Interviewer: The target is a C_GCAxxG_C_C family protein from the Terrabacteria group: MSVQKAKDNYLGKNKRRLNCAQSILDSFREKFNIDEATFNKFSRFGGGGAPNGVCGAYYAAKYILEKTDPEKSKELDVFFIEAAKSLNCKEIRGLKTLSCLGCVEKASQFINNFCF

The starting antibody Fv, numbered sequentially along each chain, is: VH: QVQLTESGPGLVAPSQSLSITCTVSGFELKKSDLHWVRQPPGKGLEWLVVINPNGGTNYNSALKSRLSISKDNSKSQVFLKMNSLQTDDTAMYYCARSSRIGYWGQGTTLTVSS VL: DIELTQSPATLSVTPGDSVSLSCRASQSVADFLHWYQQKSHESPRLLIKYVSSLQSGIPSRFSGSGSGTDFTLSINSVETEDFGMYFCQQVQSRTLTFGGGTKLEIK

Designer: All structures and effects on binding here are computed predictions, not measurements.

Interviewer: What does heavy-chain R100L + light-chain D31L + light-chain S53A do?

Designer: Computed binding goes up, and this design becomes the baseline. Light-chain position 31 trades a salt bridge with target K106 for nonpolar contact with target A83, while staying against target F79. Leucine plausibly suits that hydrophobic patch, though no replacement is isolated. Light-chain A53 still meets target E82, and heavy-chain position 100 only grazes the target before and after.

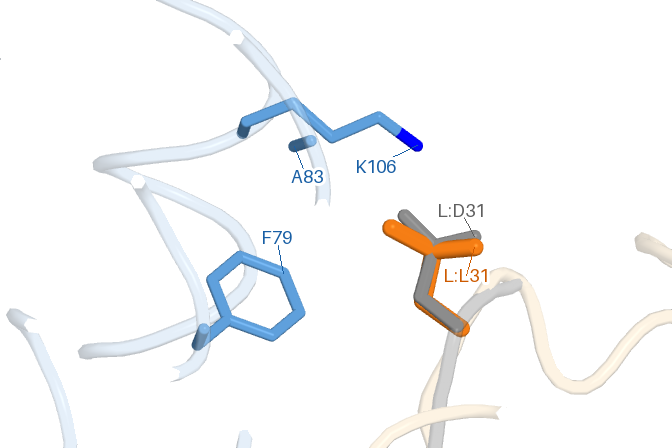
Light-chain D31L, with the old side chain gray, the new one orange, and target F79, A83 and K106 blue. The close-ups each come from a single predicted structure, whose polar contacts are dashed; a bond that most other predictions lack is treated as absent in the text.

Interviewer: And heavy-chain K31R + heavy-chain S32R + light-chain L31Y?

Designer: The calculation strongly disfavors it. Heavy-chain R31 stays peripheral, heavy-chain R32 exchanges a hydrogen bond to target E71 for salt bridges with target D69 and E71, and the tyrosine additionally reaches target E82 and K106. These added contacts do not explain the loss.

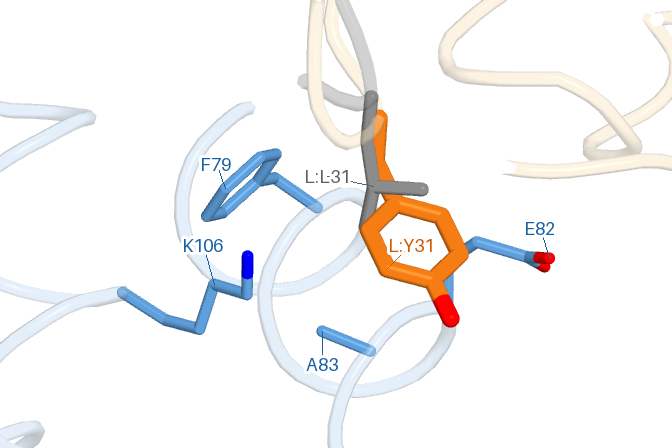
Light-chain L31Y beside target F79, E82, A83 and K106.

Interviewer: How about heavy-chain P53S + light-chain F32Y?

Designer: Computed binding goes down sharply. In the baseline, light-chain F32 nestles against target F79, Q109, F110 and N113, while heavy-chain P53 just brushes target D69. The variant cannot be placed reliably. A hydroxyl may fit that aromatic site poorly, but losing the proline could also matter.

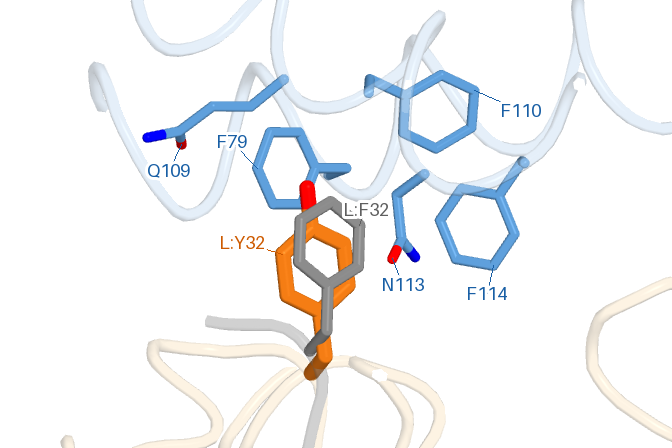
Light-chain F32Y among target F79, Q109, F110 and N113.

Interviewer: What comes of light-chain L31P + F32S?

Designer: It is far inferior by the score. Proline keeps leucine's contacts with target F79 and A83 and adds others, but serine gives up the ring's packing and hardly reaches F79. Hydrogen bonds shift too, and heavy-chain S32 loses its bond to target E71.

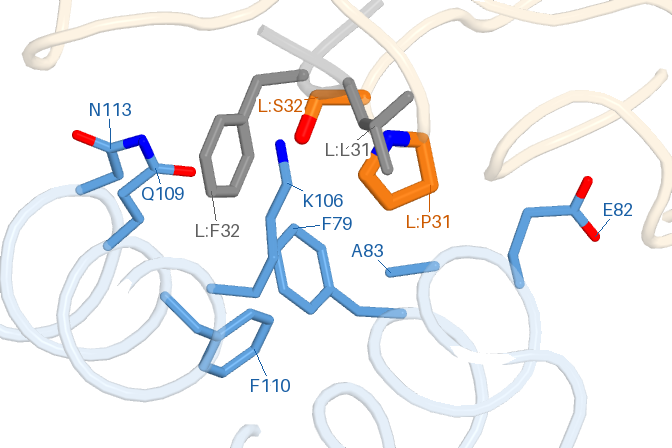
Light-chain L31P + F32S with target F79, A83, F110 and N113.

Interviewer: What happens with light-chain Y50H + S52R + Q92S?

Designer: Computed binding falls steeply, and no dependable arrangement emerges. In the baseline, light-chain Y50 covers target V78, F79 and F110, light-chain S52 hydrogen-bonds to target E82, and light-chain Q92 makes a backbone hydrogen bond to target N113. Smaller, more polar histidine may cover the hydrophobic patch poorly, though any of these replacements could be responsible.

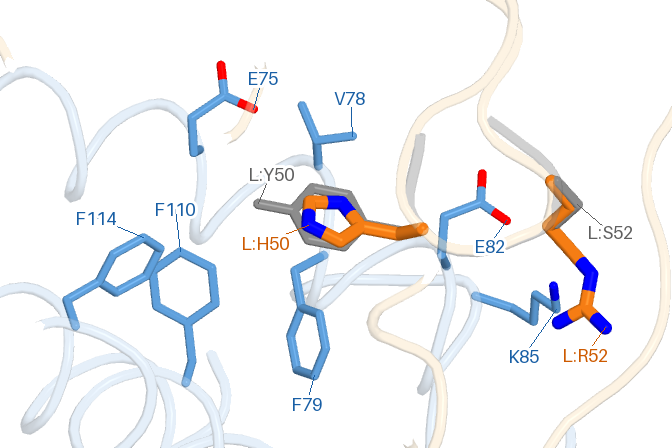
Light-chain Y50H + S52R laid onto the baseline pose, near target V78, F79, E82 and F110.

Interviewer: And light-chain R94K?

Designer: Computed binding is essentially unchanged, so the baseline stays. Arginine skims target C115, whereas lysine rests on target F116. Either long, positive side chain seems acceptable at this CDR-L3 position.

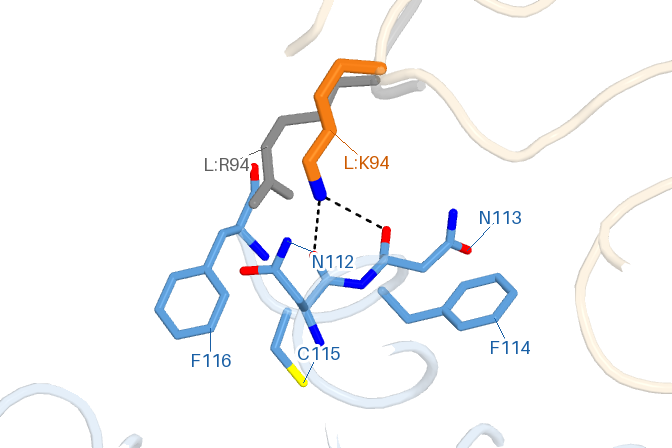
Light-chain R94K near target C115 and F116.

Interviewer: What about light-chain F32S alone?

Designer: It is expected to reduce affinity greatly. The packing against target F79, Q109, F110 and N113 all but vanishes. Light-chain K49 also loses its salt bridge to target E75, and light-chain V91 its backbone hydrogen bond to target N113. Despite some new contacts elsewhere, this CDR-L1 ring appears necessary to seat the light chain.

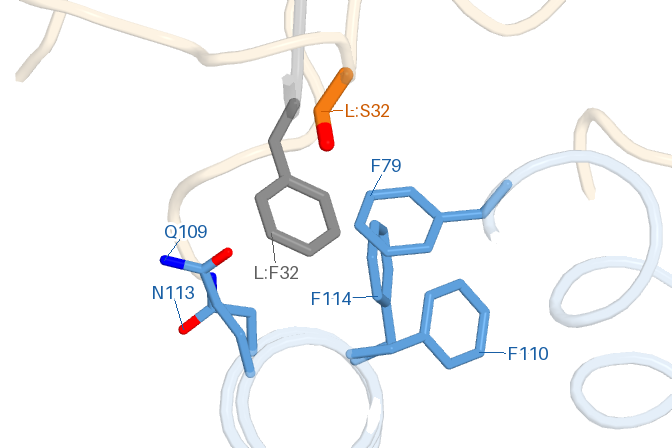
Light-chain F32S facing target F79, Q109, F110 and N113.

Interviewer: How does heavy-chain D33W + light-chain Y50L fare?

Designer: It is heavily disfavored by the calculation, and its placement is uncertain. Tryptophan cannot reproduce the aspartate's salt bridge with target K72, and leucine lacks the flat ring that lies over target V78, F79 and F110. Either loss could account for the result.

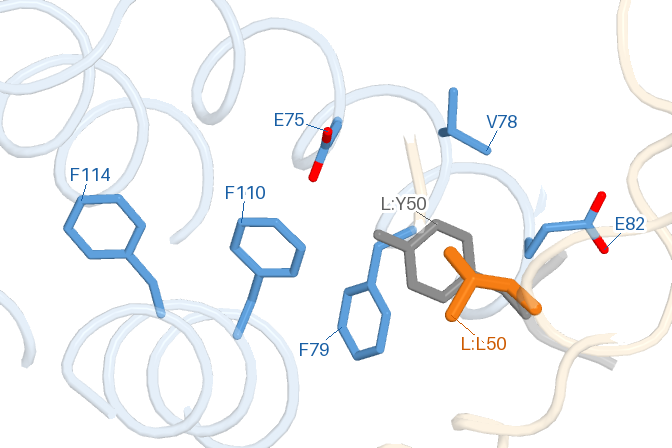
Light-chain Y50L beside target V78, F79 and F110.

Interviewer: And heavy-chain K31L + light-chain F32Y?

Designer: Computed binding goes far down, with no trustworthy view of the new contacts. The lysine only skirts target D69 and E71, whereas the phenylalanine is closely packed. Both designs with tyrosine there fare badly, which points toward the added hydroxyl without isolating it.

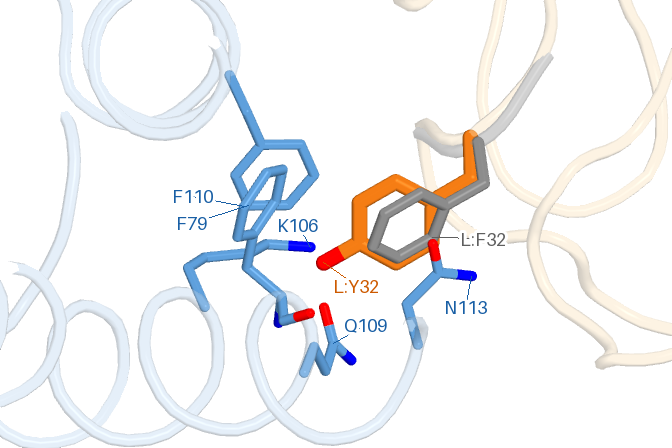
Light-chain F32Y laid onto the baseline pose, among target F79, Q109, F110 and N113.

Interviewer: What does heavy-chain N52W do?

Designer: It is about level by the score and is not kept. This CDR-H2 position swaps a hydrogen bond to the backbone of target C115 for packing against target F114, C115 and F116. The light chain gains contact with target F114, but light-chain F32 leaves target F110 and heavy-chain S32 loses its bond to target E71. The gains and losses may cancel.

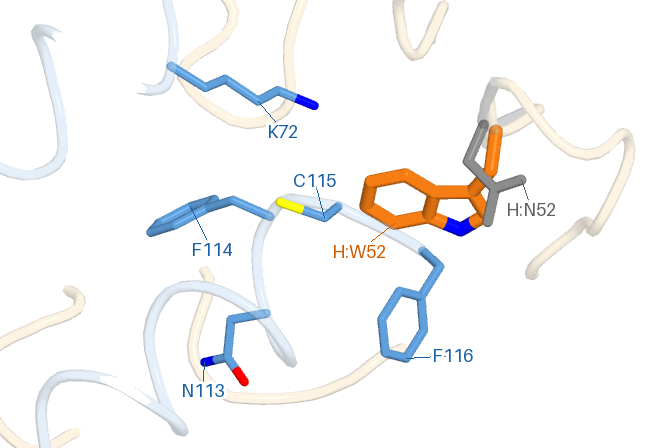
Heavy-chain N52W near target F114, C115 and F116, with the old binder laid onto the new pose.

Interviewer: How about light-chain F32L?

Designer: It is expected to reduce affinity substantially, and the complex cannot be modelled with confidence. Leucine is still nonpolar, so hydrophobicity alone seems insufficient. The site by target F79 and F110 probably needs phenylalanine's size and flat shape.

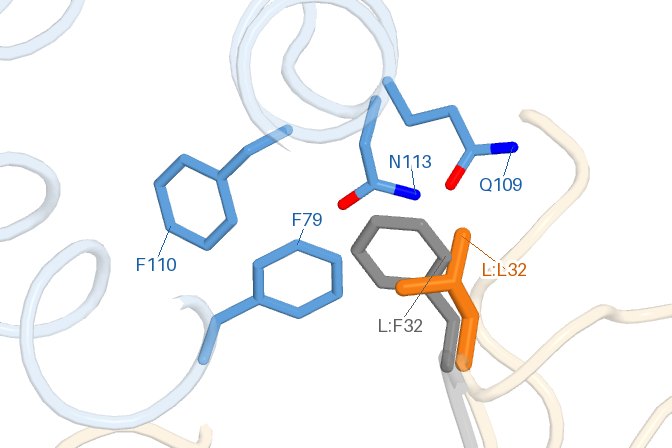
Light-chain F32L laid onto the baseline pose, with target F79, Q109, F110 and N113.

Interviewer: And heavy-chain S32H + light-chain A30H?

Designer: Computed binding holds about steady, and the baseline stays. Heavy-chain H32 preserves the hydrogen bond to target E71 and also leans against it. Light-chain H30 rests on target Q109, which alanine scarcely reaches. Both rings seem to fit without adding a clear benefit.

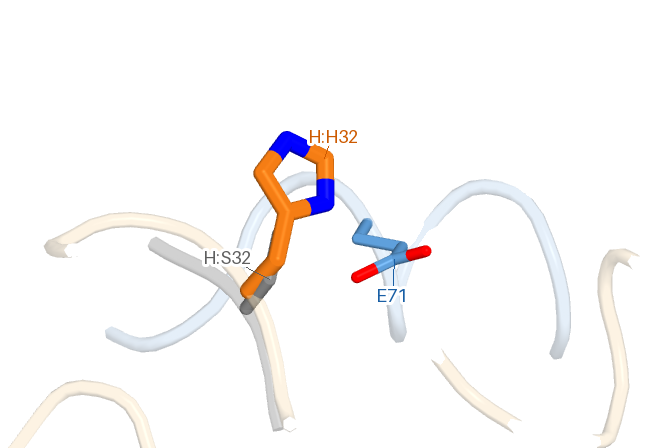
Heavy-chain S32H beside target E71.

Interviewer: What comes of heavy-chain S32D?

Designer: The calculation disfavors it by a wide margin and gives no reliable placement. Serine, in CDR-H1, hydrogen-bonds to target E71. Aspartate removes that donor and would set a negative charge beside the glutamate, so repulsion is a likely cause.

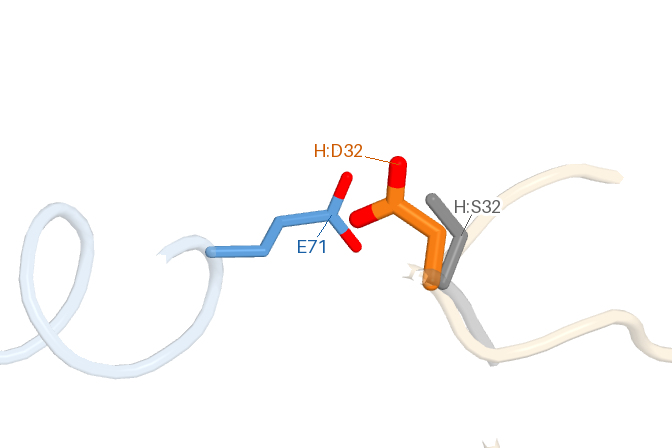
Heavy-chain S32D laid onto the baseline pose, next to target E71.

Interviewer: How does heavy-chain G56L + N58R fare?

Designer: It is expected to enhance affinity, and both replacements join the baseline. Neither original CDR-H2 residue touches the target consistently. Now leucine and arginine both lie against target F116, as does heavy-chain V50, and arginine hydrogen-bonds to the backbone of target N113. Light-chain Q92 loses its bond to that asparagine. Surrounding the target's ring plausibly helps, though the credit cannot be divided.

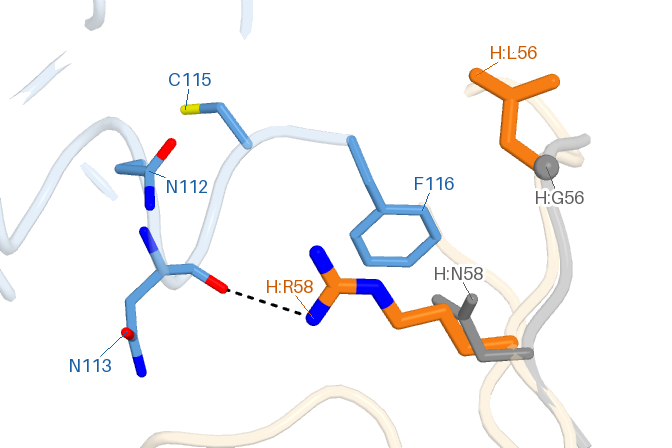
Heavy-chain G56L + N58R with target N113, C115 and F116.

Interviewer: And heavy-chain N52V + heavy-chain T57L + light-chain Y50W?

Designer: It is inferior by the score. Tryptophan extends to target F110 and F114 but forfeits tyrosine's hydrogen bond to target E75. Meanwhile, target F116 loses its packing with heavy-chain positions 50, 52 and 58, and its faint contact with position 57. Those losses may outweigh the larger ring's reach.

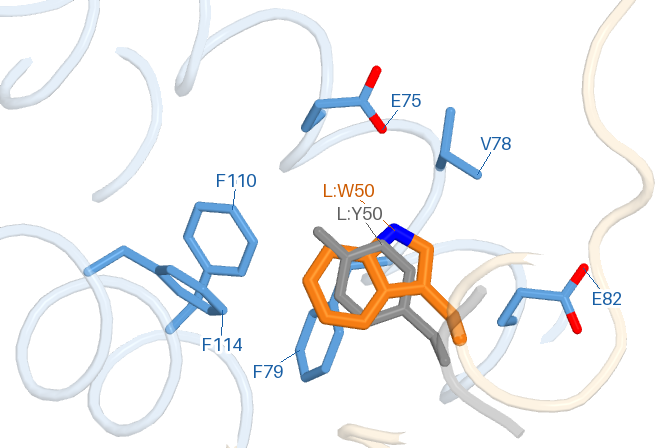
Light-chain Y50W among target E75, V78, F79, F110 and F114.

Interviewer: What about heavy-chain S32N + heavy-chain N52M + light-chain F32H?

Designer: Computed binding drops a long way, leaving the new contacts uncertain. In the baseline, the serine bonds to target E71, the asparagine lies against target F116, and the phenylalanine sits by target F79 and F110. A polar histidine may suit that site poorly, consistent with the other replacements there, but the heavy-chain changes could contribute.

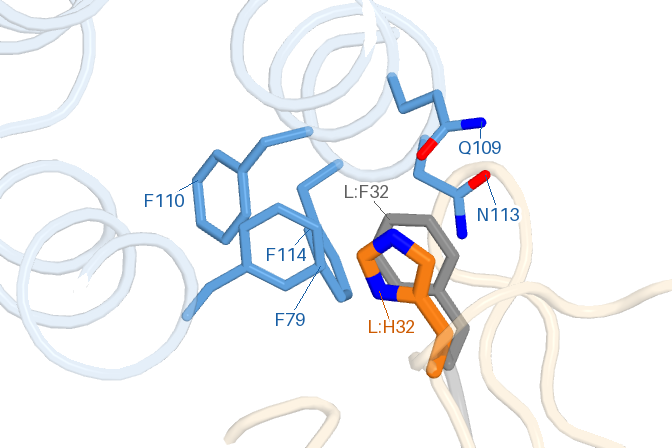
Light-chain F32H laid onto the baseline pose, near target F79, Q109, F110 and N113.

Interviewer: What does heavy-chain L100S do?

Designer: It is favored by the calculation and becomes the baseline. Before the replacement, this CDR-H3 leucine presses against target E71 and E75. Serine hydrogen-bonds to E75 instead, and light-chain L31 gains contact with target E82. A small hydroxyl probably suits those acidic neighbors better than a hydrocarbon does.

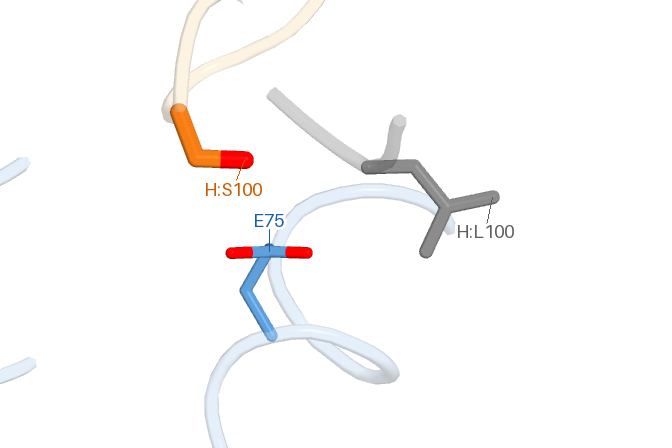
Heavy-chain L100S beside target E75, with the old binder laid onto the new pose.

Interviewer: Which design is best overall?

Designer: That one, which is far superior to the start by the score and has a confidently predicted interface. It carries heavy-chain G56L + N58R + R100S and light-chain D31L + S53A: VH: QVQLTESGPGLVAPSQSLSITCTVSGFELKKSDLHWVRQPPGKGLEWLVVINPNGLTRYNSALKSRLSISKDNSKSQVFLKMNSLQTDDTAMYYCARSSSIGYWGQGTTLTVSS VL: DIELTQSPATLSVTPGDSVSLSCRASQSVALFLHWYQQKSHESPRLLIKYVSALQSGIPSRFSGSGSGTDFTLSINSVETEDFGMYFCQQVQSRTLTFGGGTKLEIK

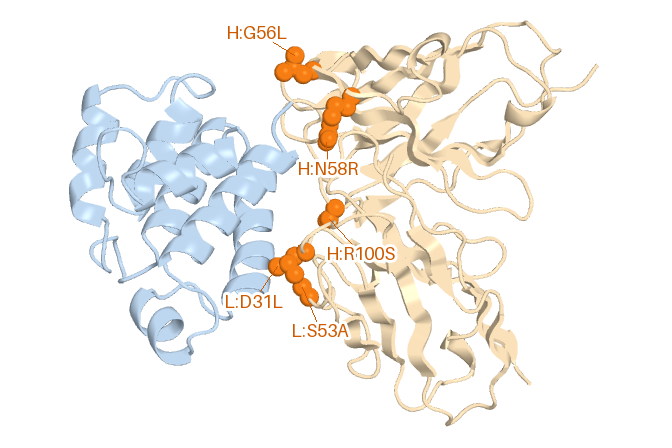
The whole final complex, with the target pale blue, the binder pale orange and side chains that differ from the start as orange spheres.

Interviewer: So what does this target want from a binder?

Designer: On the helical patch around target F79 and F110, the predictions favor light-chain F32 above all, flanked by light-chain L31 and Y50. Around target F116, they favor packing from heavy-chain V50, N52, L56 and R58.

The target's charged residues are best met by hydrogen-bond donors or opposite charges: heavy-chain S32 and R97 for target E71, heavy-chain S100 and light-chain K49 and Y50 for target E75, light-chain S52 for target E82, and heavy-chain D33 for target K72.

The predictions argue against replacing light-chain F32 or placing an acid beside target E71. They also caution against changing light-chain Y50, though that evidence comes only from combined replacements. Extra bulk that adds contacts does not reliably raise computed binding.